# Designing a minibinder against an archaeal purine NTP pyrophosphatase

The surface covered by the binder is a stretch of short helices and adjoining loops on the non-canonical purine NTP pyrophosphatase from a Candidatus Woesearchaeota archaeon. It mixes small and hydrophobic side chains with exposed backbone and polar groups. All structures and outcomes here come from computation, not from experiment.

Target sequence: MNINFVTGNRHKVDEAKIALKGSNVHIQILEADKREPDEWKLEEVATKNAKRIADETGKVVMIEDTGIYFEAFDDFPGSKPKRYFDSLGYAGLLAKFKFGQEDEVKSKKAHFKTVIGLCEPGEEPILFTGELQGTITNEIKGMDADVLPYERIFVCEDGRYLFEYPREEKNLISHRGKAFRKLKEFLDSK

Starting binder: MKKSKKIKFYEWLLEELYERFKKKLKDFFKNGGDDDDAEFLEEELKAFKAAVKFYKELLKKARKK

The two are predicted to dock like this:
Amino acid sequence: MNINFVTGNRHKVDEAKIALKGSNVHIQILEADKREPDEWKLEEVATKNAKRIADETGKVVMIEDTGIYFEAFDDFPGSKPKRYFDSLGYAGLLAKFKFGQEDEVKSKKAHFKTVIGLCEPGEEPILFTGELQGTITNEIKGMDADVLPYERIFVCEDGRYLFEYPREEKNLISHRGKAFRKLKEFLDSK
Amino acid sequence: MKKSKKIKFYEWLLEELYERFKKKLKDFFKNGGDDDDAEFLEEELKAFKAAVKFYKELLKKARKK
């Protein structure tokens, strides 16, 4: 089966090839425009783009996307983590929680979510999801690490920051690792 | 955290906040933003103002002693 990964990032394709190694699939880049209206949730971005592009191209299409959800703020920033980090930075995010103030926000609960939308032409899309629960902290760590910025303030259940995990261990517990394992199980079952 | 280290940390965060917002304004005017971009910029301005007020209050308290 040829799976067309809609991404402009060849590193994501290489990572998908590693995650799906041993499955009877070939992953290749498909250059296409994704629609990401502000009102769409992560699942809508994944399924609606996968279905539209699969039906338009006659190809099997995969969409992968990741969000972060803060319990205290109605799951803000949701499907737009990069957009809001580019705007707010650590300063804005920490201020939003009011760390160190009398009215400091009580819930620091957060979770990452990755969705993978897979769609064959003429079919309905299939979602594969993975989540990672944790908490937001006011201590920024790992500035020297080449990681996503939220990982420097996200503490997992075992007390480690997400950036602290070695790659192999991170793949086992992370939202991305969980989502790709579900996709692999589906592909291997066919 | 020591008083002087805490003050430097808040000053660093406040500086980062200003630099990020200045970059957003520059990008908005360079790219000729539309109505959706303007609406998002208004939300960012609200968040920016609130964060600035927050750090100025933290700095005032930290410097008082």

The 65-residue binder has two helices. On the first, Phe9 rests on the target's Ile140, Leu13 and Leu17 meet its Ala91, and Arg20 hydrogen-bonds to its Phe85 backbone. On the second, Phe40 and Glu44 lie against the target's Arg83 and Ser87, while Phe54 and Tyr55 cover its Ala95.

Every change is made in the binder, and each variant is built on and compared with the running best, initially the starting design. Residues numbered above 65 always belong to the target.

## 1. L17V/F40W

The modelled interface deteriorates. Binder Leu17 had packed on the target's Ala91, and Phe40 on its Arg83. Valine shortens the first side chain and tryptophan enlarges the second, but the variant has no reliable placement, so their effects cannot be separated. The starting design stays.

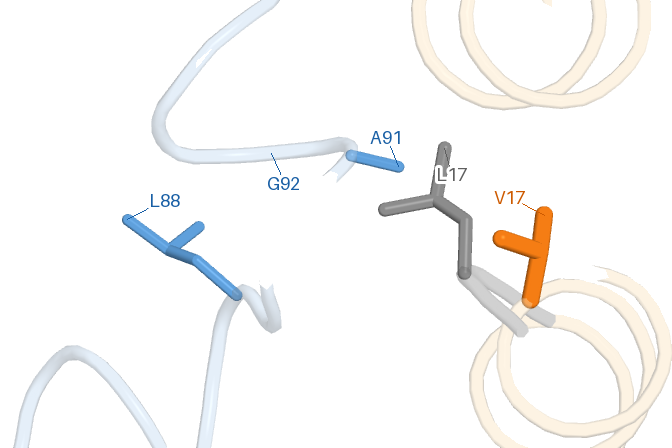
L17V beside target Leu88, Ala91 and Gly92, with the old side chain gray, the new one orange and target residues blue. In every panel, a dashed line is a polar contact in that particular model; only those that persist from model to model count as bonds in the text.

## 2. L17V/F40W/F48Y

Here the modelled interface deteriorates sharply. The added change puts a hydroxyl on binder Phe48, which has no steady target contact in the starting design. Again the binder cannot be placed with confidence, leaving no contacts to explain the larger loss.

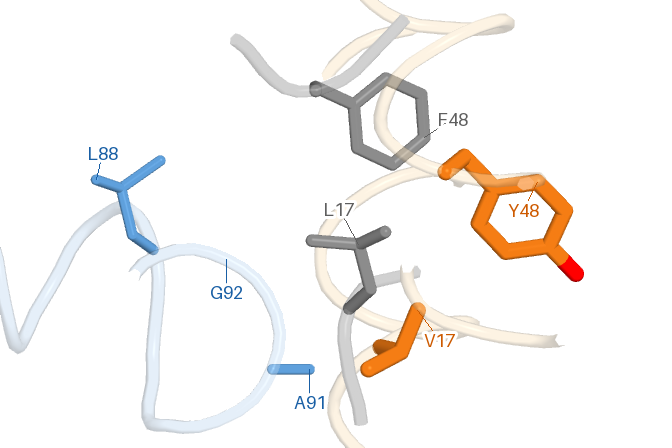
L17V and F48Y with target Leu88, Ala91 and Gly92.

## 3. E43L/F54L/L58I

A large deterioration of the modelled interface follows. Binder Glu43 had no steady partner, but Phe54 lay on the target's Ala95, Lys98 and Gln101, and Leu58 on Gln101. Losing the broad ring at 54 may matter, though three changes and an uncertain pose prevent a firm assignment.

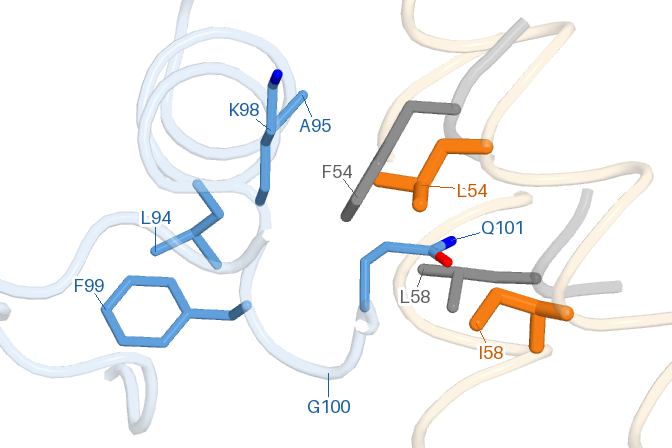
F54L and L58I, laid onto the earlier design's pose, near target Ala95, Lys98 and Gln101.

## 4. F40W/A47E/F54Y

The modelled interface improves. Binder Trp40 keeps the packing on the target's Arg83. Ala47 only grazed Leu88, whereas Glu47 reaches Lys96 and forms a salt bridge. Tyr54 retains phenylalanine's contacts, adds packing on Phe99 and hydrogen-bonds to that residue's backbone.

Both new polar interactions are plausible sources of the gain, although neither is tested alone. All three changes enter the running best.

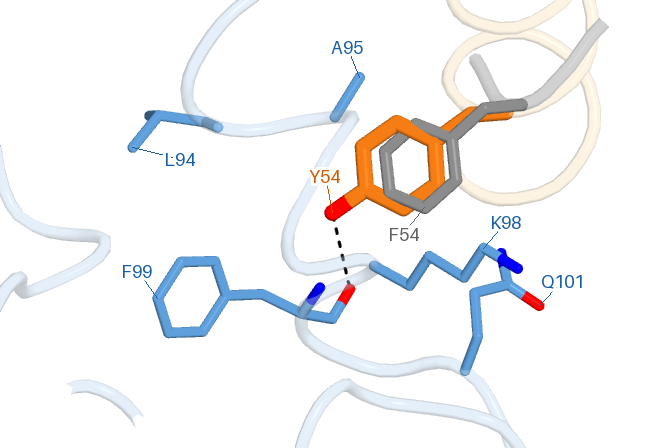
F54Y among target Ala95, Lys98, Phe99 and Gln101.

## 5. E57D

The modelled interface is essentially unchanged. Binder residue 57 only brushes the target's Gln101 as either glutamate or aspartate, so shortening it while keeping its charge seems to matter little. The change is not kept.

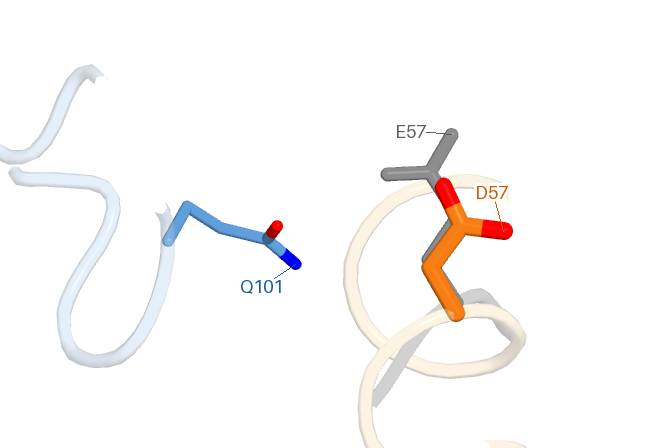
E57D next to target Gln101.

## 6. L17V

With this single change, the modelled interface deteriorates severely. In the running best, binder Leu17 packs on the target's Leu88 and Ala91; with valine, no dependable pose emerges. Valine is shorter and less favorable in a helix, and either property could be costly among these particular neighbors. Leucine stays for this step.

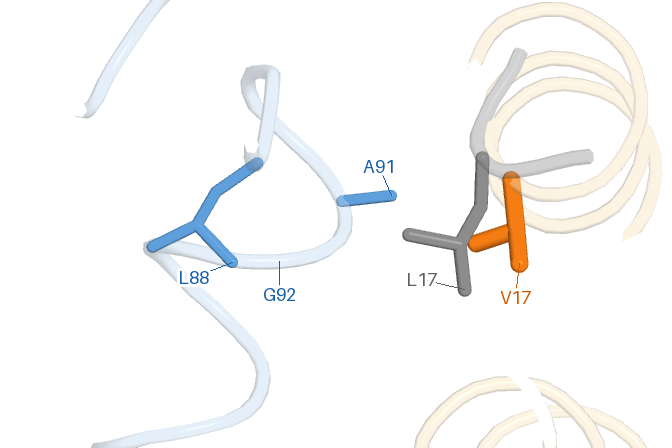
L17V facing target Leu88, Ala91 and Gly92.

## 7. L17V/F21Q/L58A

This combination improves the modelled interface. Binder Val17 only grazes the target's Ala91, Gln21 gives up phenylalanine's faint contact with Ser87, and Ala58 keeps just a light touch on Gln101. The gains appear elsewhere: binder Phe48 now packs on Leu88, and Lys61 hydrogen-bonds to the Gly100 backbone.

Trimming these side chains may let the helices settle differently. The comparison with variant 6 shows that F21Q, L58A or both change how well valine is tolerated. All three are carried forward.

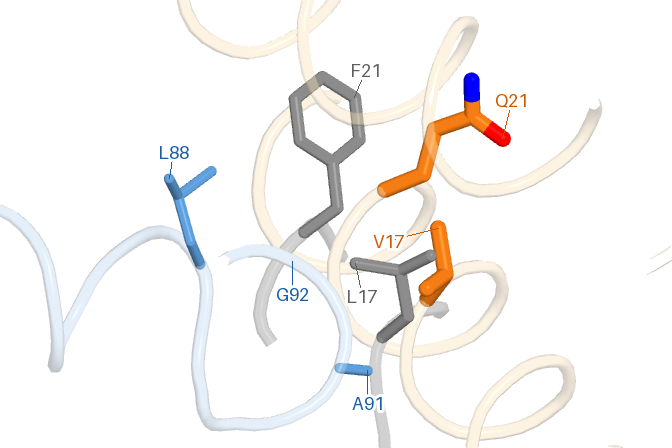
L17V and F21Q with target Leu88, Ala91 and Gly92.

## 8. F48Y

Again the modelled interface improves. Binder Phe48 packed on the target's Leu88. Tyrosine preserves that contact, adds packing on Ser87 and hydrogen-bonds to the Ser87 backbone.

The hydroxyl probably helps because the ring is already seated beside an available polar partner, which was not evident when this change appeared in variant 2. Tyr48 joins the running best.

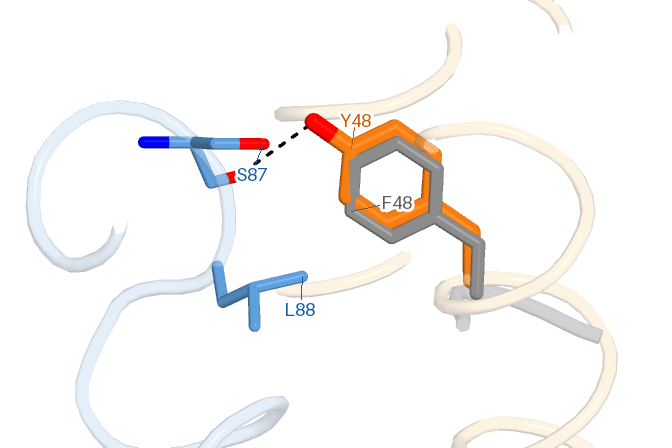
F48Y against target Ser87 and Leu88.

## 9. Y10F/K24M

The modelled interface deteriorates markedly. Binder Tyr10 had hydrogen-bonded to the target's Asn138, and Lys24 lay lightly against Asp86 and Ser87. Both changes remove a polar group from beside polar target residues, but with no trustworthy pose, neither can be singled out. Both are dropped.

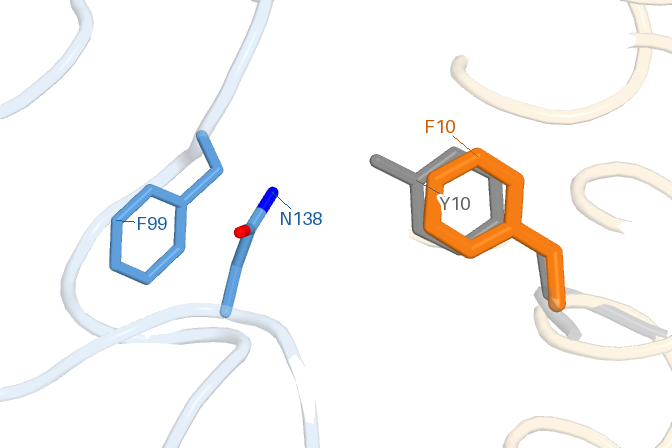
Y10F near target Phe99 and Asn138.

## 10. D36Y

The modelled interface holds about level. Binder position 36, in the second helix, makes no steady target contact as aspartate or tyrosine. The ring apparently finds nothing to cover, and Asp36 is retained.

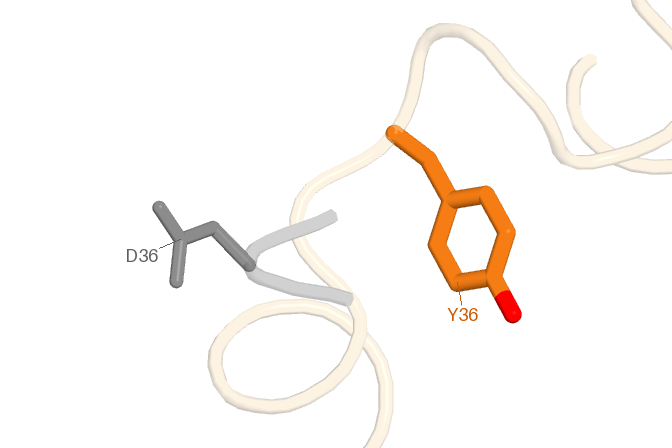
D36Y, with the old binder laid onto the new pose and no target residue close enough to draw.

## 11. D37P

This time the modelled interface deteriorates steeply. Binder Asp37 has no steady target contact, yet the proline variant cannot be confidently positioned. Proline restricts the backbone and lacks an amide hydrogen, so it may disturb the early part of the second helix, just ahead of Trp40. Aspartate stays.

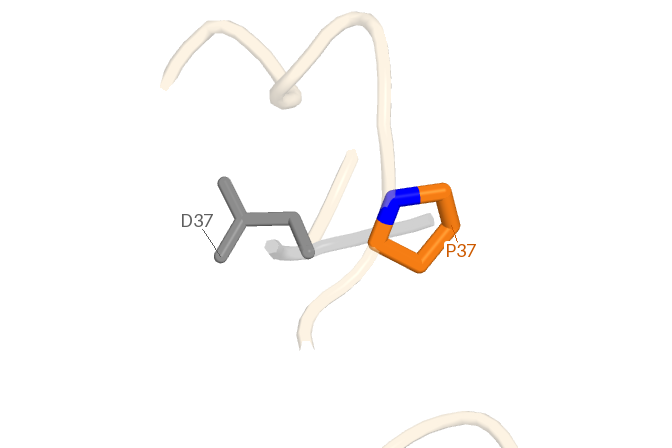
D37P, with no target residue near enough to be drawn.

## 12. D36Y/D37P/Y55H

The modelled interface deteriorates greatly. Binder residues 36 and 37 lie away from the target, while Tyr55 had packed on its Ala91 and Ala95 and hydrogen-bonded to the Ala91 backbone. No reliable pose remains. Since proline alone does comparable damage, this variant says little about histidine.

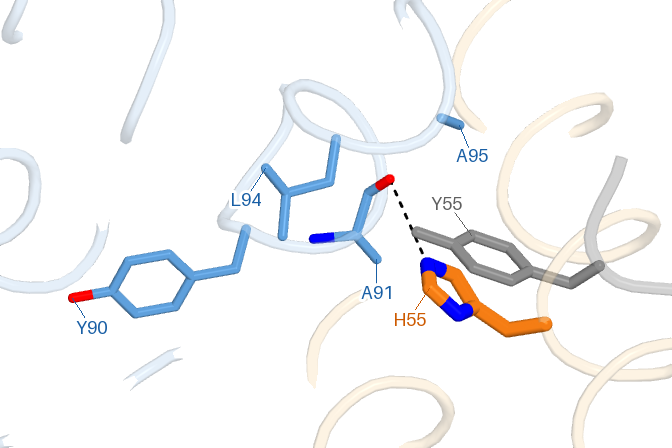
Y55H near target Tyr90, Ala91, Leu94 and Ala95.

## 13. E47L/Y48Q/E57A

These changes bring a large deterioration in the modelled interface. Binder Leu47 packs on the target's Tyr84 and Leu88 but cannot form the salt bridge to Lys96. Gln48 keeps the hydrogen bond to the Ser87 backbone while losing the ring's packing, and Ala57 loses a marginal touch on Gln101.

Elsewhere, binder Trp40 gains a hydrogen bond to the target's Asp38, and Val17 and Arg20 also gain contacts, but links to Asn138 and the bond from Glu44 to Ser87 disappear. The lost charge pair and aromatic packing are likely contributors, though neither is isolated. Nothing is kept.

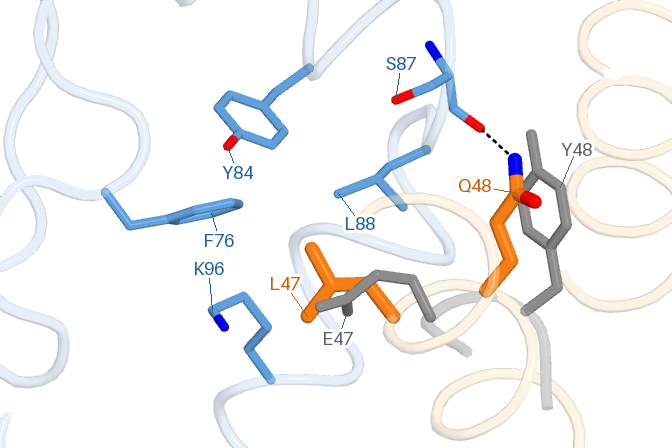
E47L and Y48Q with target Tyr84, Ser87, Leu88 and Lys96.

## 14. E44M/A51W/A58L

The modelled interface deteriorates despite several new contacts. Binder Met44 packs on the target's Ser87 where glutamate hydrogen-bonded. Trp51 covers Leu88, Gly92 and Ala95, where alanine hardly reached the surface, and Leu58 rests on Gly100.

Binder Phe9 and Trp12 gain packing, but Arg20 leaves Leu88, Trp40 leaves Arg83, and Tyr10 loses its bond to Asn138. The added bulk may shift the helices off their established seats. The running best stands.

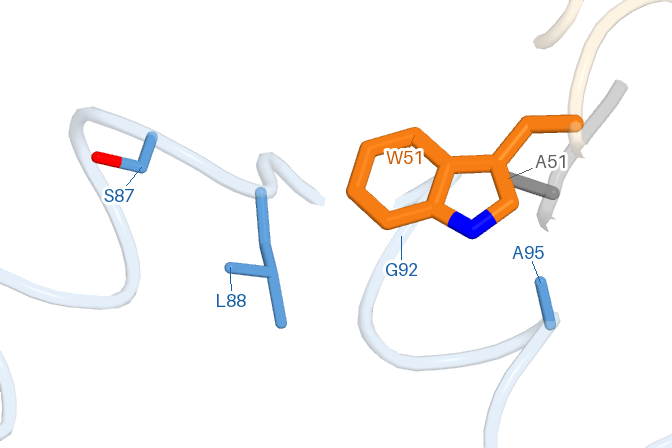
A51W over target Ser87, Leu88, Gly92 and Ala95.

## 15. Y55H

On its own, this change makes the modelled interface deteriorate sharply. The binder adopts a different pose, in which His55 hydrogen-bonds to the backbone of the target's Phe99 and Gly100 and packs on Gln101. Tyrosine's seat on Ala91 and Ala95 is abandoned, suggesting that the smaller, more polar ring covers this shallow patch less well. Tyr55 stays.

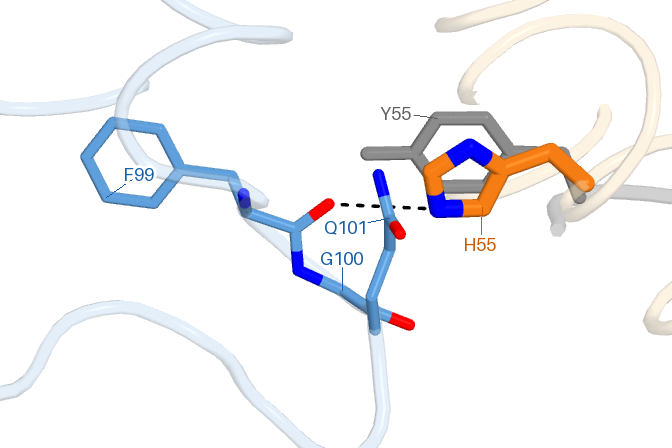
Y55H near target Phe99, Gly100 and Gln101, with the old binder laid onto the new pose.

## 16. Y10F

The modelled interface deteriorates heavily. Without its hydroxyl, binder residue 10 loses the hydrogen bond to the target's Asn138 and has no steady contact, while neighboring Phe9 also loses its packing on Asn138. Tyrosine seems to help position this end of the first helix, though the cause need not be that one bond. It is retained.

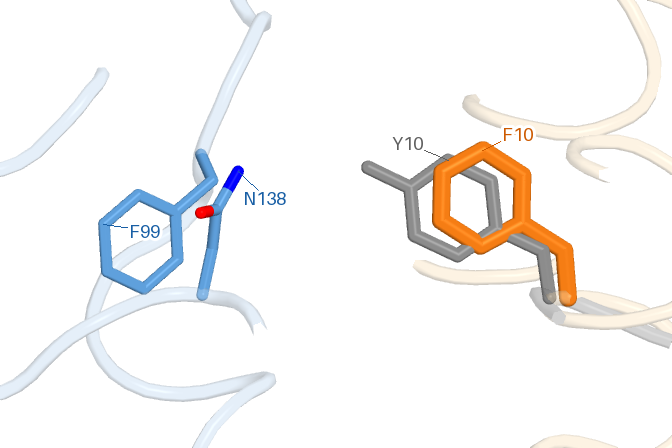
Y10F beside target Phe99 and Asn138.

## 17. K30E/E44M

The modelled interface improves. Binder position 30 has no steady target contact with either charge. Met44 trades glutamate's hydrogen bond to the target's Ser87 for packing across Tyr84, Ser87 and Leu88, a patch that suits a flexible, nonpolar chain. Binder Lys24 now hydrogen-bonds to Ser87, Arg20 bonds to the Phe85 backbone, and Val17 packs on Ala91.

Methionine is the more direct explanation, but it is not isolated, and it packed less broadly alongside the bulky changes of variant 14. Tyr10 loses its bond to Asn138, so that bond is evidently dispensable here. Both changes are carried forward.

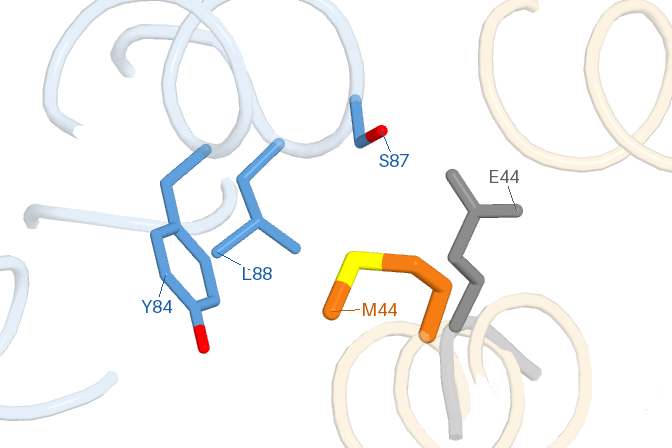
E44M against target Tyr84, Ser87 and Leu88.

## 18. Y10F/A50Q/Y55H

The modelled interface deteriorates substantially. Binder Phe10 loses tyrosine's light contacts with the target's Phe99 and Asn138. Gln50, replacing an alanine with no steady contact, merely skims Ala95, Lys96 and Lys98. His55 keeps the bond to the Ala91 backbone but no longer packs on Ala95.

Y10F and Y55H were each damaging alone, so the result cannot be pinned on glutamine. None is kept.

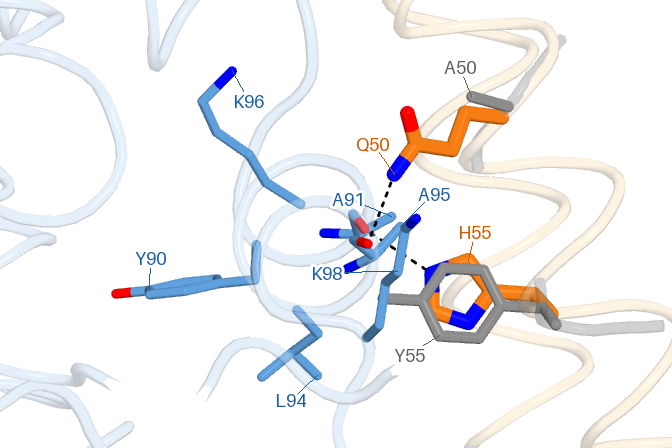
Y55H and A50Q with target Ala91, Ala95, Lys96 and Lys98.

## The resulting design

Variant 17 is the overall best, carrying L17V/F21Q/K30E/F40W/E44M/A47E/F48Y/F54Y/L58A. Its modelled interface is confidently predicted and greatly improved over the start.

Final binder: MKKSKKIKFYEWLLEEVYERQKKKLKDFFENGGDDDDAEWLEEMLKEYKAAVKYYKEALKKARKK

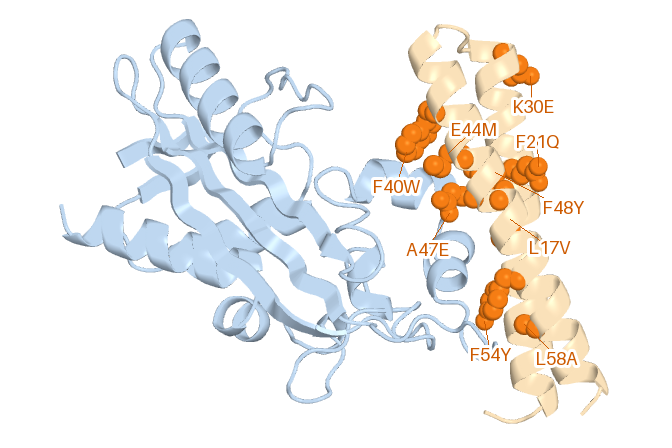
The whole final complex, with the target pale blue, the binder pale orange and side chains that differ from the start as orange spheres.

## What this target wants

The predictions favor aromatic rings that both cover the target and hydrogen-bond to its backbone. Binder Tyr48 does this at Ser87 and Leu88, Tyr55 at Ala91 and Ala95, and Tyr54 from Ala95 to the Phe99 loop. The single-change evidence is clearest for Tyr48 and Tyr55. Tyrosine is also preferred to phenylalanine at binder position 10, although its final contacts are too faint to explain why.

Around these, the best model uses an acidic side chain at 47 for the target's Lys96, flexible nonpolar Met44 over Tyr84 and Leu88, and Trp40 on Arg83 and Tyr84. From the first helix, Arg20 and Lys24 donate hydrogen bonds along Phe85 to Ser87, Leu13 and Val17 cover Ala91, and Phe9 and Trp12 cover Ile140. These features are supported as a set rather than individually.

The predictions disfavor histidine at binder position 55, proline at 37, and the combinations that strip the ring from 48 or 54 or add bulk at 51 and 58. The swaps at 36 and 57 offer nothing on their own, and valine at 17 is favored only in company with Gln21 and Ala58.